# Mutating a minibinder against a SET domain protein

The starting design was an 85-residue minibinder that laid a sheet of strands and its N-terminal loop against a SET domain-containing protein from Percomorphaceae. Nothing here was measured: every structure and outcome was computed.

Target: MADGGSNLKNPSRRKPRLNPQHDAEKHIQCKTDKAGLREVFVSSYKGRGVFASVPFSKGDFVLEYKGKLLSLDNSATNTYNSTEATFLFDFQWKGKYFCIDASLEDQSLGRLVNDEHIIPNCKMRTIAVNGMPHLCLFAIRDIMAGEEVTYNYGDSDWPWRKQVW

Starting design: GGSSMGKVVYAVQEKFRAPSGRVYIARMNIKANLEIKVFVWLVSEAGEEKLVEVFTVKVTPEEAEEAKRNFEEIARAAIEAVERQ

Predicted structure:
């Protein structure tokens, strides 16, 4: 569905595709969002969202959750108002506590991706680049052009979580 | 890798002086997966902050709303637990 077979007819004209992890690493290092995604006002309730303008295949890297990386082991950080708190993303990496603080507008798209509990199309994963953890969304099913990019905000690698859903 | 991750939907923190005279910062995060984490940092005389404990509990949505109202009580209980170690 995402890949029309026409691109396979002339191998000498095809550019090599980066695998999803290398694709994420490239965008992390370049500090860029991928093409084929756009910010859209969804509703007064949801605010903004992120929509695909081109198809993505299951397994593809989609977006980084960009923000300030905070090491919670070394410092208690800022006090946040209720709006700012909704842009924090907690995680553990190599036994230490971290937070991505995406509370400041920076024109990046990852912080605008909306929650979906039932049929999300992305899942958050940790990617290490230059010894630093980054949080990245990868497609867990094909995403059609025009479809909203979503993930489950409550999704966790914690085993008890799966019994609820 | 780290196995626990998730969006924060509510956060509050405050500084507390324990009966011992030690100063702590306690922060309560309520996450989208209905997990509450309470972080406790010890504040040294030089002003350095060292994370000394993280408490984690699963809650219902109703318990999460109650926790918001009871942060000071929760924080002081967490600090008391740290001081008994």
């Amino acid at each position: 569905m995402a890949d029309g077979g026409s691109n396979l007819k002339n191998p000498s004209r095809r550019k090599p595709r980066l695998n999803p992890q290398h694709d994420a690493e490239k965008h992390i290092q370049c500090k860029t969002d991928k093409a084929g995604l756009r910010e859209v006002f969804v509703s007064s309730y949801k605010g903004r969202g992120v929509f695909a303008s081109v198809p993505f295949s299951k397994g593809d890297f989609v977006l980084e959750y960009k923000g300030k990386l905070l090491s919670l082991d070394n410092s208690a950080t800022n006090t946040y108002n209720s709006t700012e708190a909704t842009f924090l993303f907690d995680f553990q990496w190599k036994g230490k506590y971290f937070c991505i603080d995406a509370s400041l507008e920076d024109q990046s798209l990852g912080r605008l991706v909306n929650d979906e509990h039932i049929i999300p199309n992305c899942k958050m994963r940790t990617i290490a680049v230059n010894g630093m953890p980054h949080l990245c969304l990868f497609a867990i099913r094909d995403i059609m052009a025009g479809e909203e990019v979503t993930y489950n905000y409550g999704d966790s690698d914690w085993p008890w979580r799966k019994q609820v859903w | 890798g780290g196995s626990s991750m998730g969006k924060v939907v509510y956060a509050v923190q405050e500084k507390f002086r324990a009966p011992s005279g030690r100063v702590y910062i306690a922060r309560m995060n309520i996450k989208a997966n209905l997990e509450i984490k309470v972080f406790v940092w010890l504040v040294s005389e030089a002003g350095e902050e060292k994370l000394v404990e993280v408490f984690t509990v699963k809650v219902t949505p109703e318990e999460a709303e109650e926790a918001k109202r009871n942060f000071e009580e929760i924080a002081r209980a967490a600090i008391e637990a740290v001081e008994r170690q």

The binder's Gly6 and Val8 paired backbones with the target's strand at Asp90 and Leu88, while its Lys7 lay among aromatic rings. Across the sheet, the binder's Phe39, Trp41, Glu49 and Leu51 faced the target's Tyr97 and the loop beginning at Leu72.

Each trial mutated the best binder so far, called the reference, and was compared with it.

## Trial 1: Gly6 to Asn, Glu35 to Ile

Bearing Gly6 to Asn and Glu35 to Ile, the binder was predicted to bind far less strongly. Asn6 kept the backbone bond to the target's Asp90 and added contacts with Gly154 and Asp155; position 35 stayed off the interface. Perhaps a side chain crowded the glycine's site, though neither mutation was tested alone.

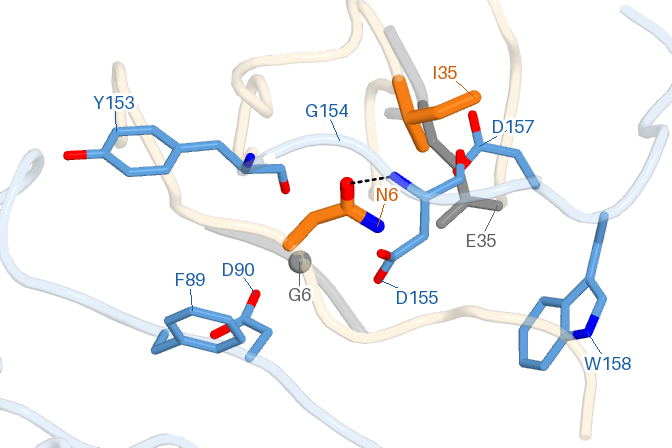
Gly6 to Asn and Glu35 to Ile, with target Asp90, Gly154 and Asp155 (old side chains gray, new orange, target blue). These views use one predicted model apiece and draw its polar contacts as dashes; the text goes by what most predictions agree on, which may be fewer bonds.

## Trial 2: Glu49 to Asn, Leu51 to Ile

The variant with Glu49 to Asn and Leu51 to Ile was judged worse in predicted binding. Ile51 preserved the contacts with the target's Asp73, but Asn49 lost the hydrogen bonds to Ser75 and Ala76, plausibly for lack of reach. The binder's Gln13 and Arg27 also released the target's Thr77.

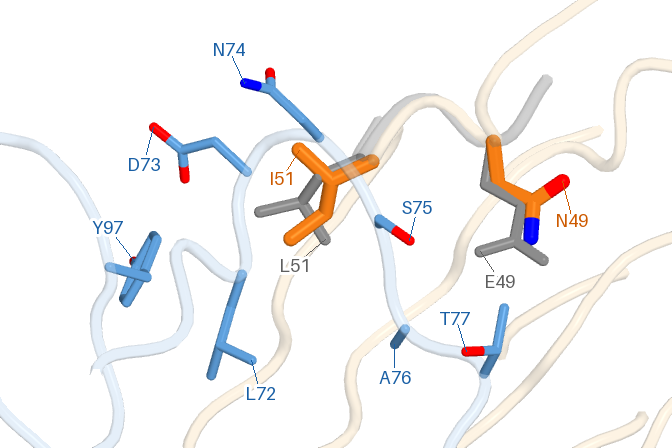
Glu49 to Asn and Leu51 to Ile, with target Asp73, Ser75 and Ala76.

## Trial 3: Lys7 to Ile, Glu49 to Asn

With Lys7 to Ile and Glu49 to Asn, the binder was expected to hold less tightly than the reference. Ile7 stayed among the target's aromatics and gained a backbone bond to Tyr153, but lacked lysine's amine for bonding to the Thr86 backbone. Asn49 again lost its hydrogen bonds, so either mutation could have been responsible.

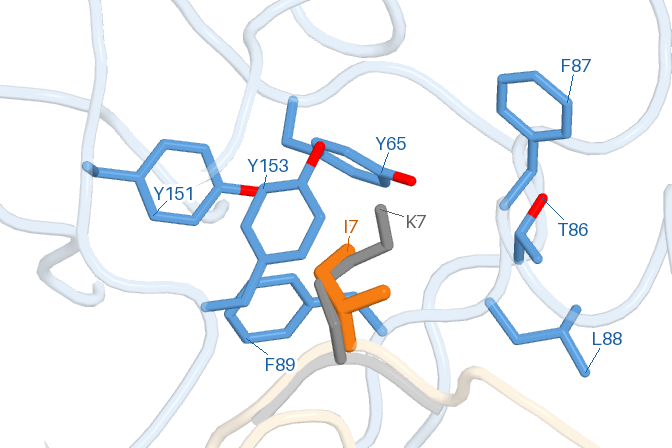
Lys7 to Ile, with target Tyr65, Thr86, Phe89 and Tyr153.

## Trial 4: Lys37 to Ser, Ala46 to Ser

Once the binder took on Lys37 to Ser and Ala46 to Ser, its predicted engagement was enhanced. Lys37, in the third strand, had only grazed the target's Tyr97, and neither serine made lasting contact. The contacts did not explain the gain. This became the reference.

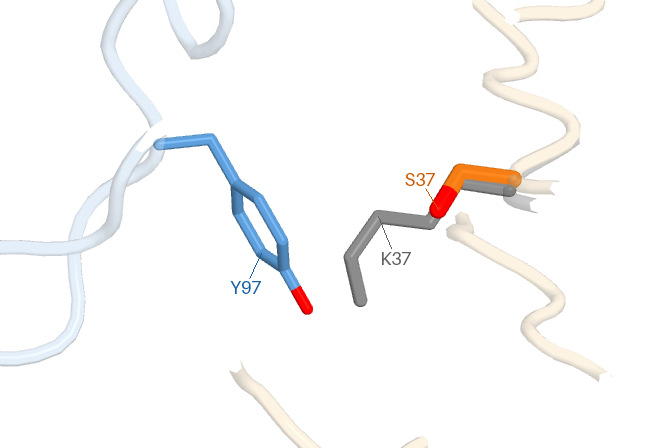
Lys37 to Ser, with target Tyr97.

## Trial 5: Gly6 to Phe, Val8 to Leu, Leu51 to Phe

Carrying Gly6 to Phe, Val8 to Leu and Leu51 to Phe, the binder was predicted to bind much more weakly. It settled differently on the target. Leu8 kept valine's contacts, Phe6 pressed against the target's Gly154 to Ser156, and Phe51 lost Leu72, Tyr97 and the backbone bond to Asp73. Either new ring may have been too bulky.

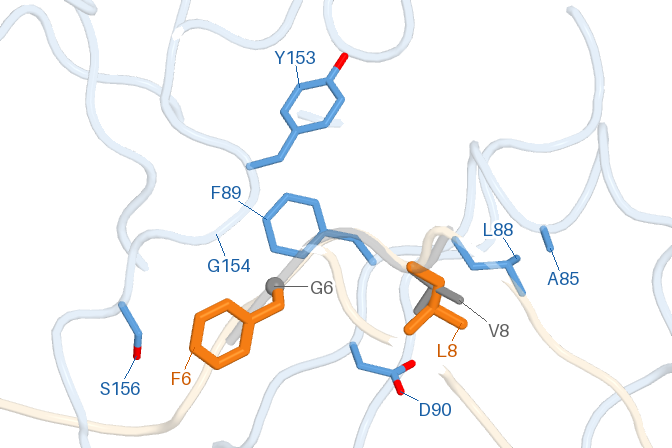
Gly6 to Phe and Val8 to Leu, with target Leu88, Asp90 and Gly154.

## Trial 6: Asn33 to His, Phe39 to Ile, Leu51 to Asp

Modelled binding for Asn33 to His, Phe39 to Ile and Leu51 to Asp came out far worse. The binder moved, His33 lost a hydrogen bond to the target's Ser156, Ile39 lost Tyr97, and Asp51 disengaged. A carboxylate probably suited neither the target's hydrophobic Leu72 nor its acidic Asp73, though the mutations could not be separated.

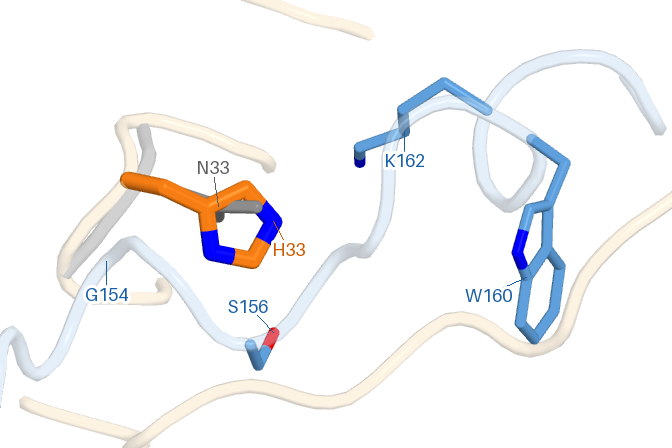
Asn33 to His, with target Gly154 and Ser156.

## Trial 7: Gln13 to Glu, Glu49 to Ala

The variant with Gln13 to Glu and Glu49 to Ala was expected to bind less tightly. Glu13 still hydrogen-bonded to the target's Thr77, though no longer to its backbone. Ala49 could not bond to the target's Ala76 as glutamate had, again suggesting a need for polar reach.

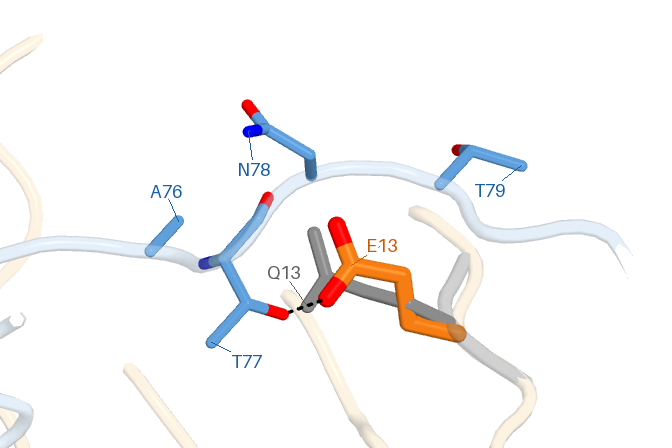
Gln13 to Glu, with target Thr77 and its neighbours.

## Trial 8: Ile25 to Val, Lys31 to Tyr

On acquiring Ile25 to Val and Lys31 to Tyr, both in the second strand, the binder improved in predicted engagement. Val25 still touched the target's Ala76. Where Lys31 had only brushed the target's Asp90, tyrosine rested against it and formed a hydrogen bond, the likelier source of the gain. The binder's Met5 also moved toward the target's Asp90 and Tyr97. Both mutations were carried forward.

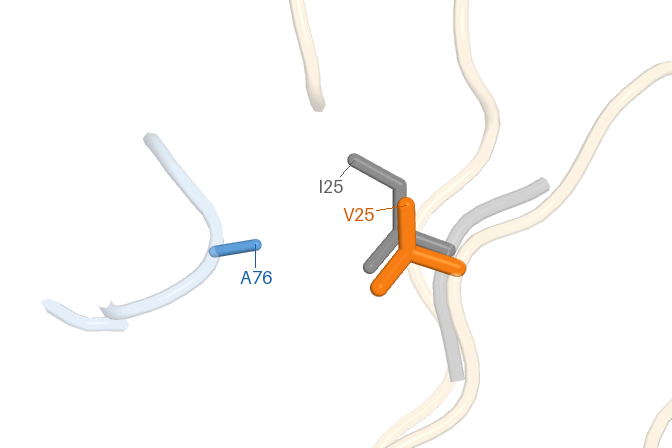
Ile25 to Val, with target Ala76.

## Trial 9: Ser4 to Trp, Ala32 to Thr

Bearing Ser4 to Trp and Ala32 to Thr, the binder was predicted to bind less strongly. Thr32 retained the target's Tyr153, and Trp4, unlike the loosely placed serine, engaged Asp90, Phe91, Gln92 and Trp158. But the binder's Met5 left the target's Asp90 and Tyr97, so the large ring may have displaced a useful neighbour.

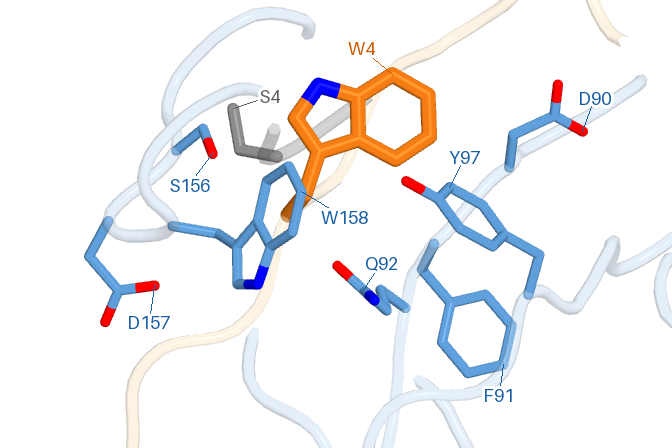
Ser4 to Trp, with target Asp90, Phe91, Gln92 and Trp158.

## Trial 10: Tyr31 to Arg, Glu49 to Asp

Set against the reference, Tyr31 to Arg with Glu49 to Asp was judged worse in computed binding. Arg31 replaced tyrosine's hydrogen bond to the target's Asp90 with a salt bridge. Asp49 kept its charge but lost its hold on the target's Ala76, hinting that length mattered.

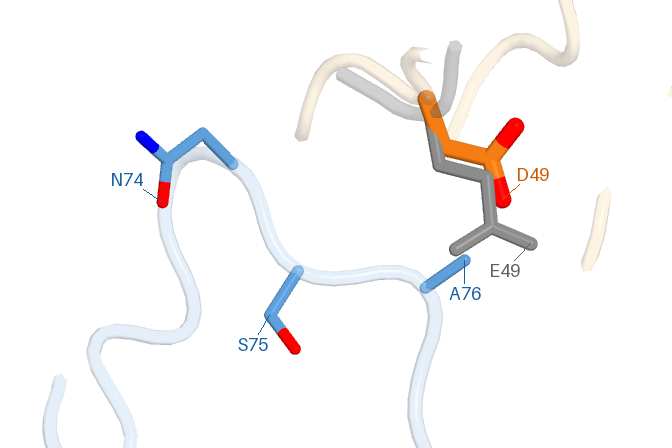
Glu49 to Asp, with target Asn74, Ser75 and Ala76.

## Trial 11: Met5 to Glu, Lys7 to Asn

Met5 to Glu with Lys7 to Asn was expected to loosen binding. Glu5 lost the target's Tyr97 and brought negative charge beside Asp90. Asn7 bonded to the target's Tyr151 but gave up Tyr65 and Thr86. Both positions had lost hydrocarbon that probably suited these aromatic surroundings.

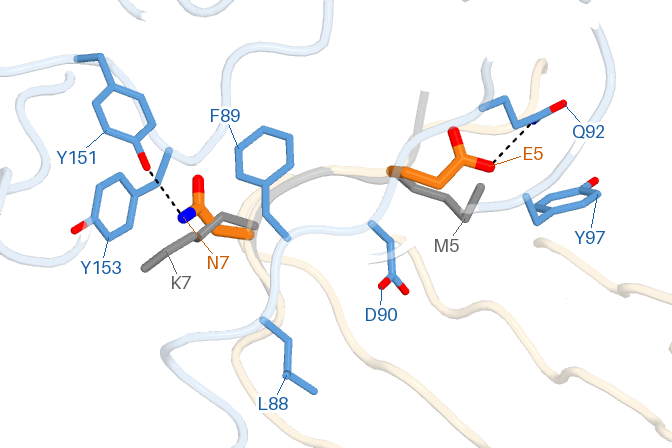
Met5 to Glu and Lys7 to Asn, with target Phe89, Asp90, Tyr97 and Tyr151.

## Trial 12: Lys15 to Arg, Tyr31 to Arg

When the binder took on Lys15 to Arg and Tyr31 to Arg, its predicted engagement was impaired. Position 15 stayed clear of the target, while Arg31 again formed a salt bridge with the target's Asp90. This suggested that tyrosine's ring and hydroxyl served better than a complementary charge.

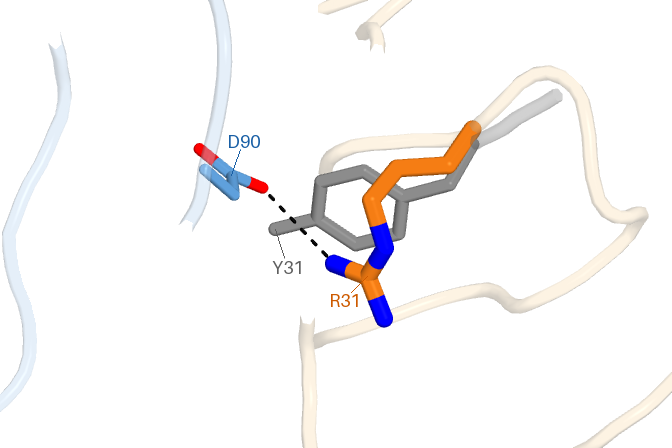
Tyr31 to Arg, with target Asp90.

## Trial 13: Ala11 to Ser, Glu14 to Lys, Glu63 to Gln

With Ala11 to Ser, Glu14 to Lys and Glu63 to Gln, the binder was predicted to bind more strongly. Ser11, like alanine, only skimmed the target's Ala85; positions 14 and 63 made no lasting contact. The binder's Glu49 traded a bond to the target's Ala76 for contact with Thr77, but the contacts offered no clear explanation. This became the reference.

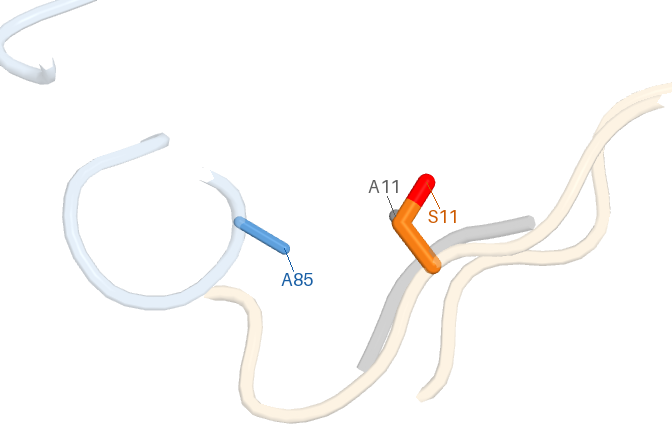
Ala11 to Ser, with target Ala85.

## Trial 14: Val9 to His, Lys50 to Arg

The variant with Val9 to His and Lys50 to Arg was judged about equivalent in predicted binding. Before and after, these strand positions only brushed the target's Thr86 and Asp73, respectively, which probably explained their tolerance. The reference stood.

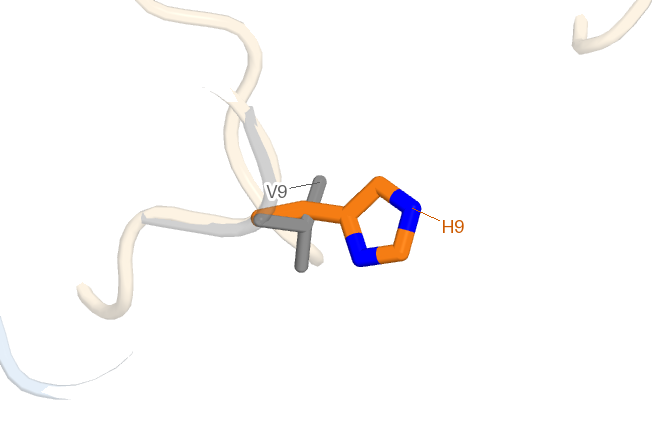
Val9 to His, with no target residue close enough to draw.

## Trial 15: Ser11 to Ala, Tyr31 to Lys

Reverting Ser11 to Ala and Tyr31 to Lys was expected to weaken binding greatly. Ala11 remained peripheral, but Lys31 lost tyrosine's grip on the target's Asp90. The binder repositioned, and its Met5 left the target's Asp90 and Tyr97. Losing the tyrosine was the likelier cause.

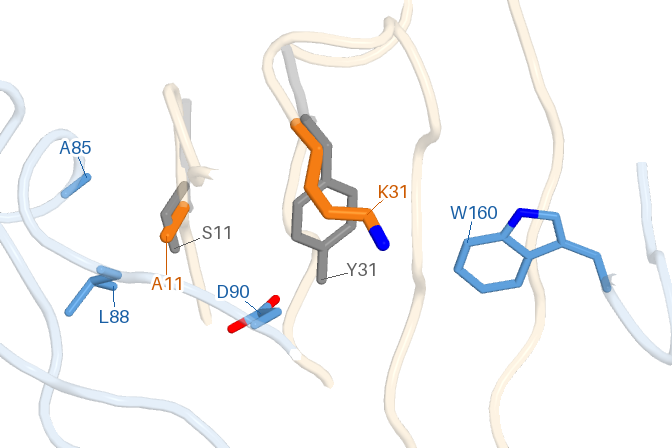
Tyr31 to Lys and Ser11 to Ala, with target Ala85, Leu88 and Asp90.

## Trial 16: Met5 to Tyr, Phe39 to Tyr

Given Met5 to Tyr and Phe39 to Tyr, the binder's modelled engagement suffered. Tyr39 kept the target's Leu72 and Tyr97 and added a hydrogen bond to Asp90. Tyr5, however, abandoned methionine's site for the target's Phe89, Met124 and Ser156, perhaps because a rigid ring fitted it poorly.

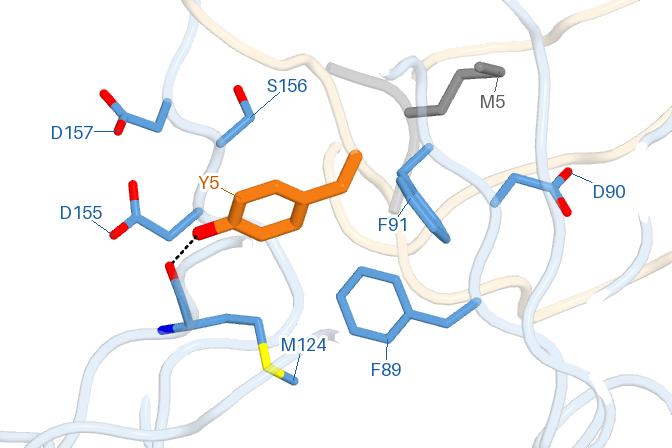
Met5 to Tyr, with target Phe89, Asp90, Phe91 and Met124.

## The final design

The best design came from trial 13 and retained the mutations of trials 4 and 8. Its predicted binding was far better than the start's, with a confidently modelled interface.

Final design: GGSSMGKVVYSVQKKFRAPSGRVYVARMNIYANLEISVFVWLVSESGEEKLVEVFTVKVTPEQAEEAKRNFEEIARAAIEAVERQ

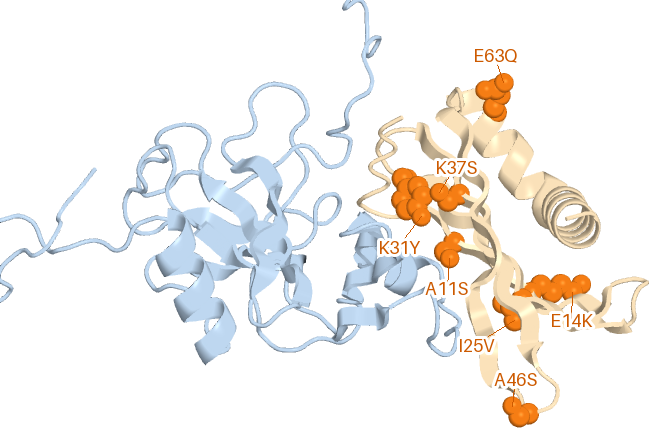
The final complex, target pale blue and binder pale orange, with side chains that differ from the start as orange spheres.

## What this target wanted

The predictions favored backbone pairing with the target's Leu88 and Asp90, with glycine at binder position 6 and the long, flexible Met5 and Lys7 beside the target's aromatics. Against the target's Asp90, they preferred tyrosine at binder position 31 to lysine or arginine.

They also favored the binder's hydrophobic Phe39, Trp41 and Leu51 around the target's Leu72 and Tyr97, and a full-length Glu49 reaching toward Ala76 and Thr77. Because mutations always came in groups, these preferences remained inferences.

The changes to avoid, by these predictions, were added bulk at binder positions 4 to 6, shorter side chains at 7 or 49, and a ring or negative charge at 51. Extra contacts alone did not ensure better predicted binding.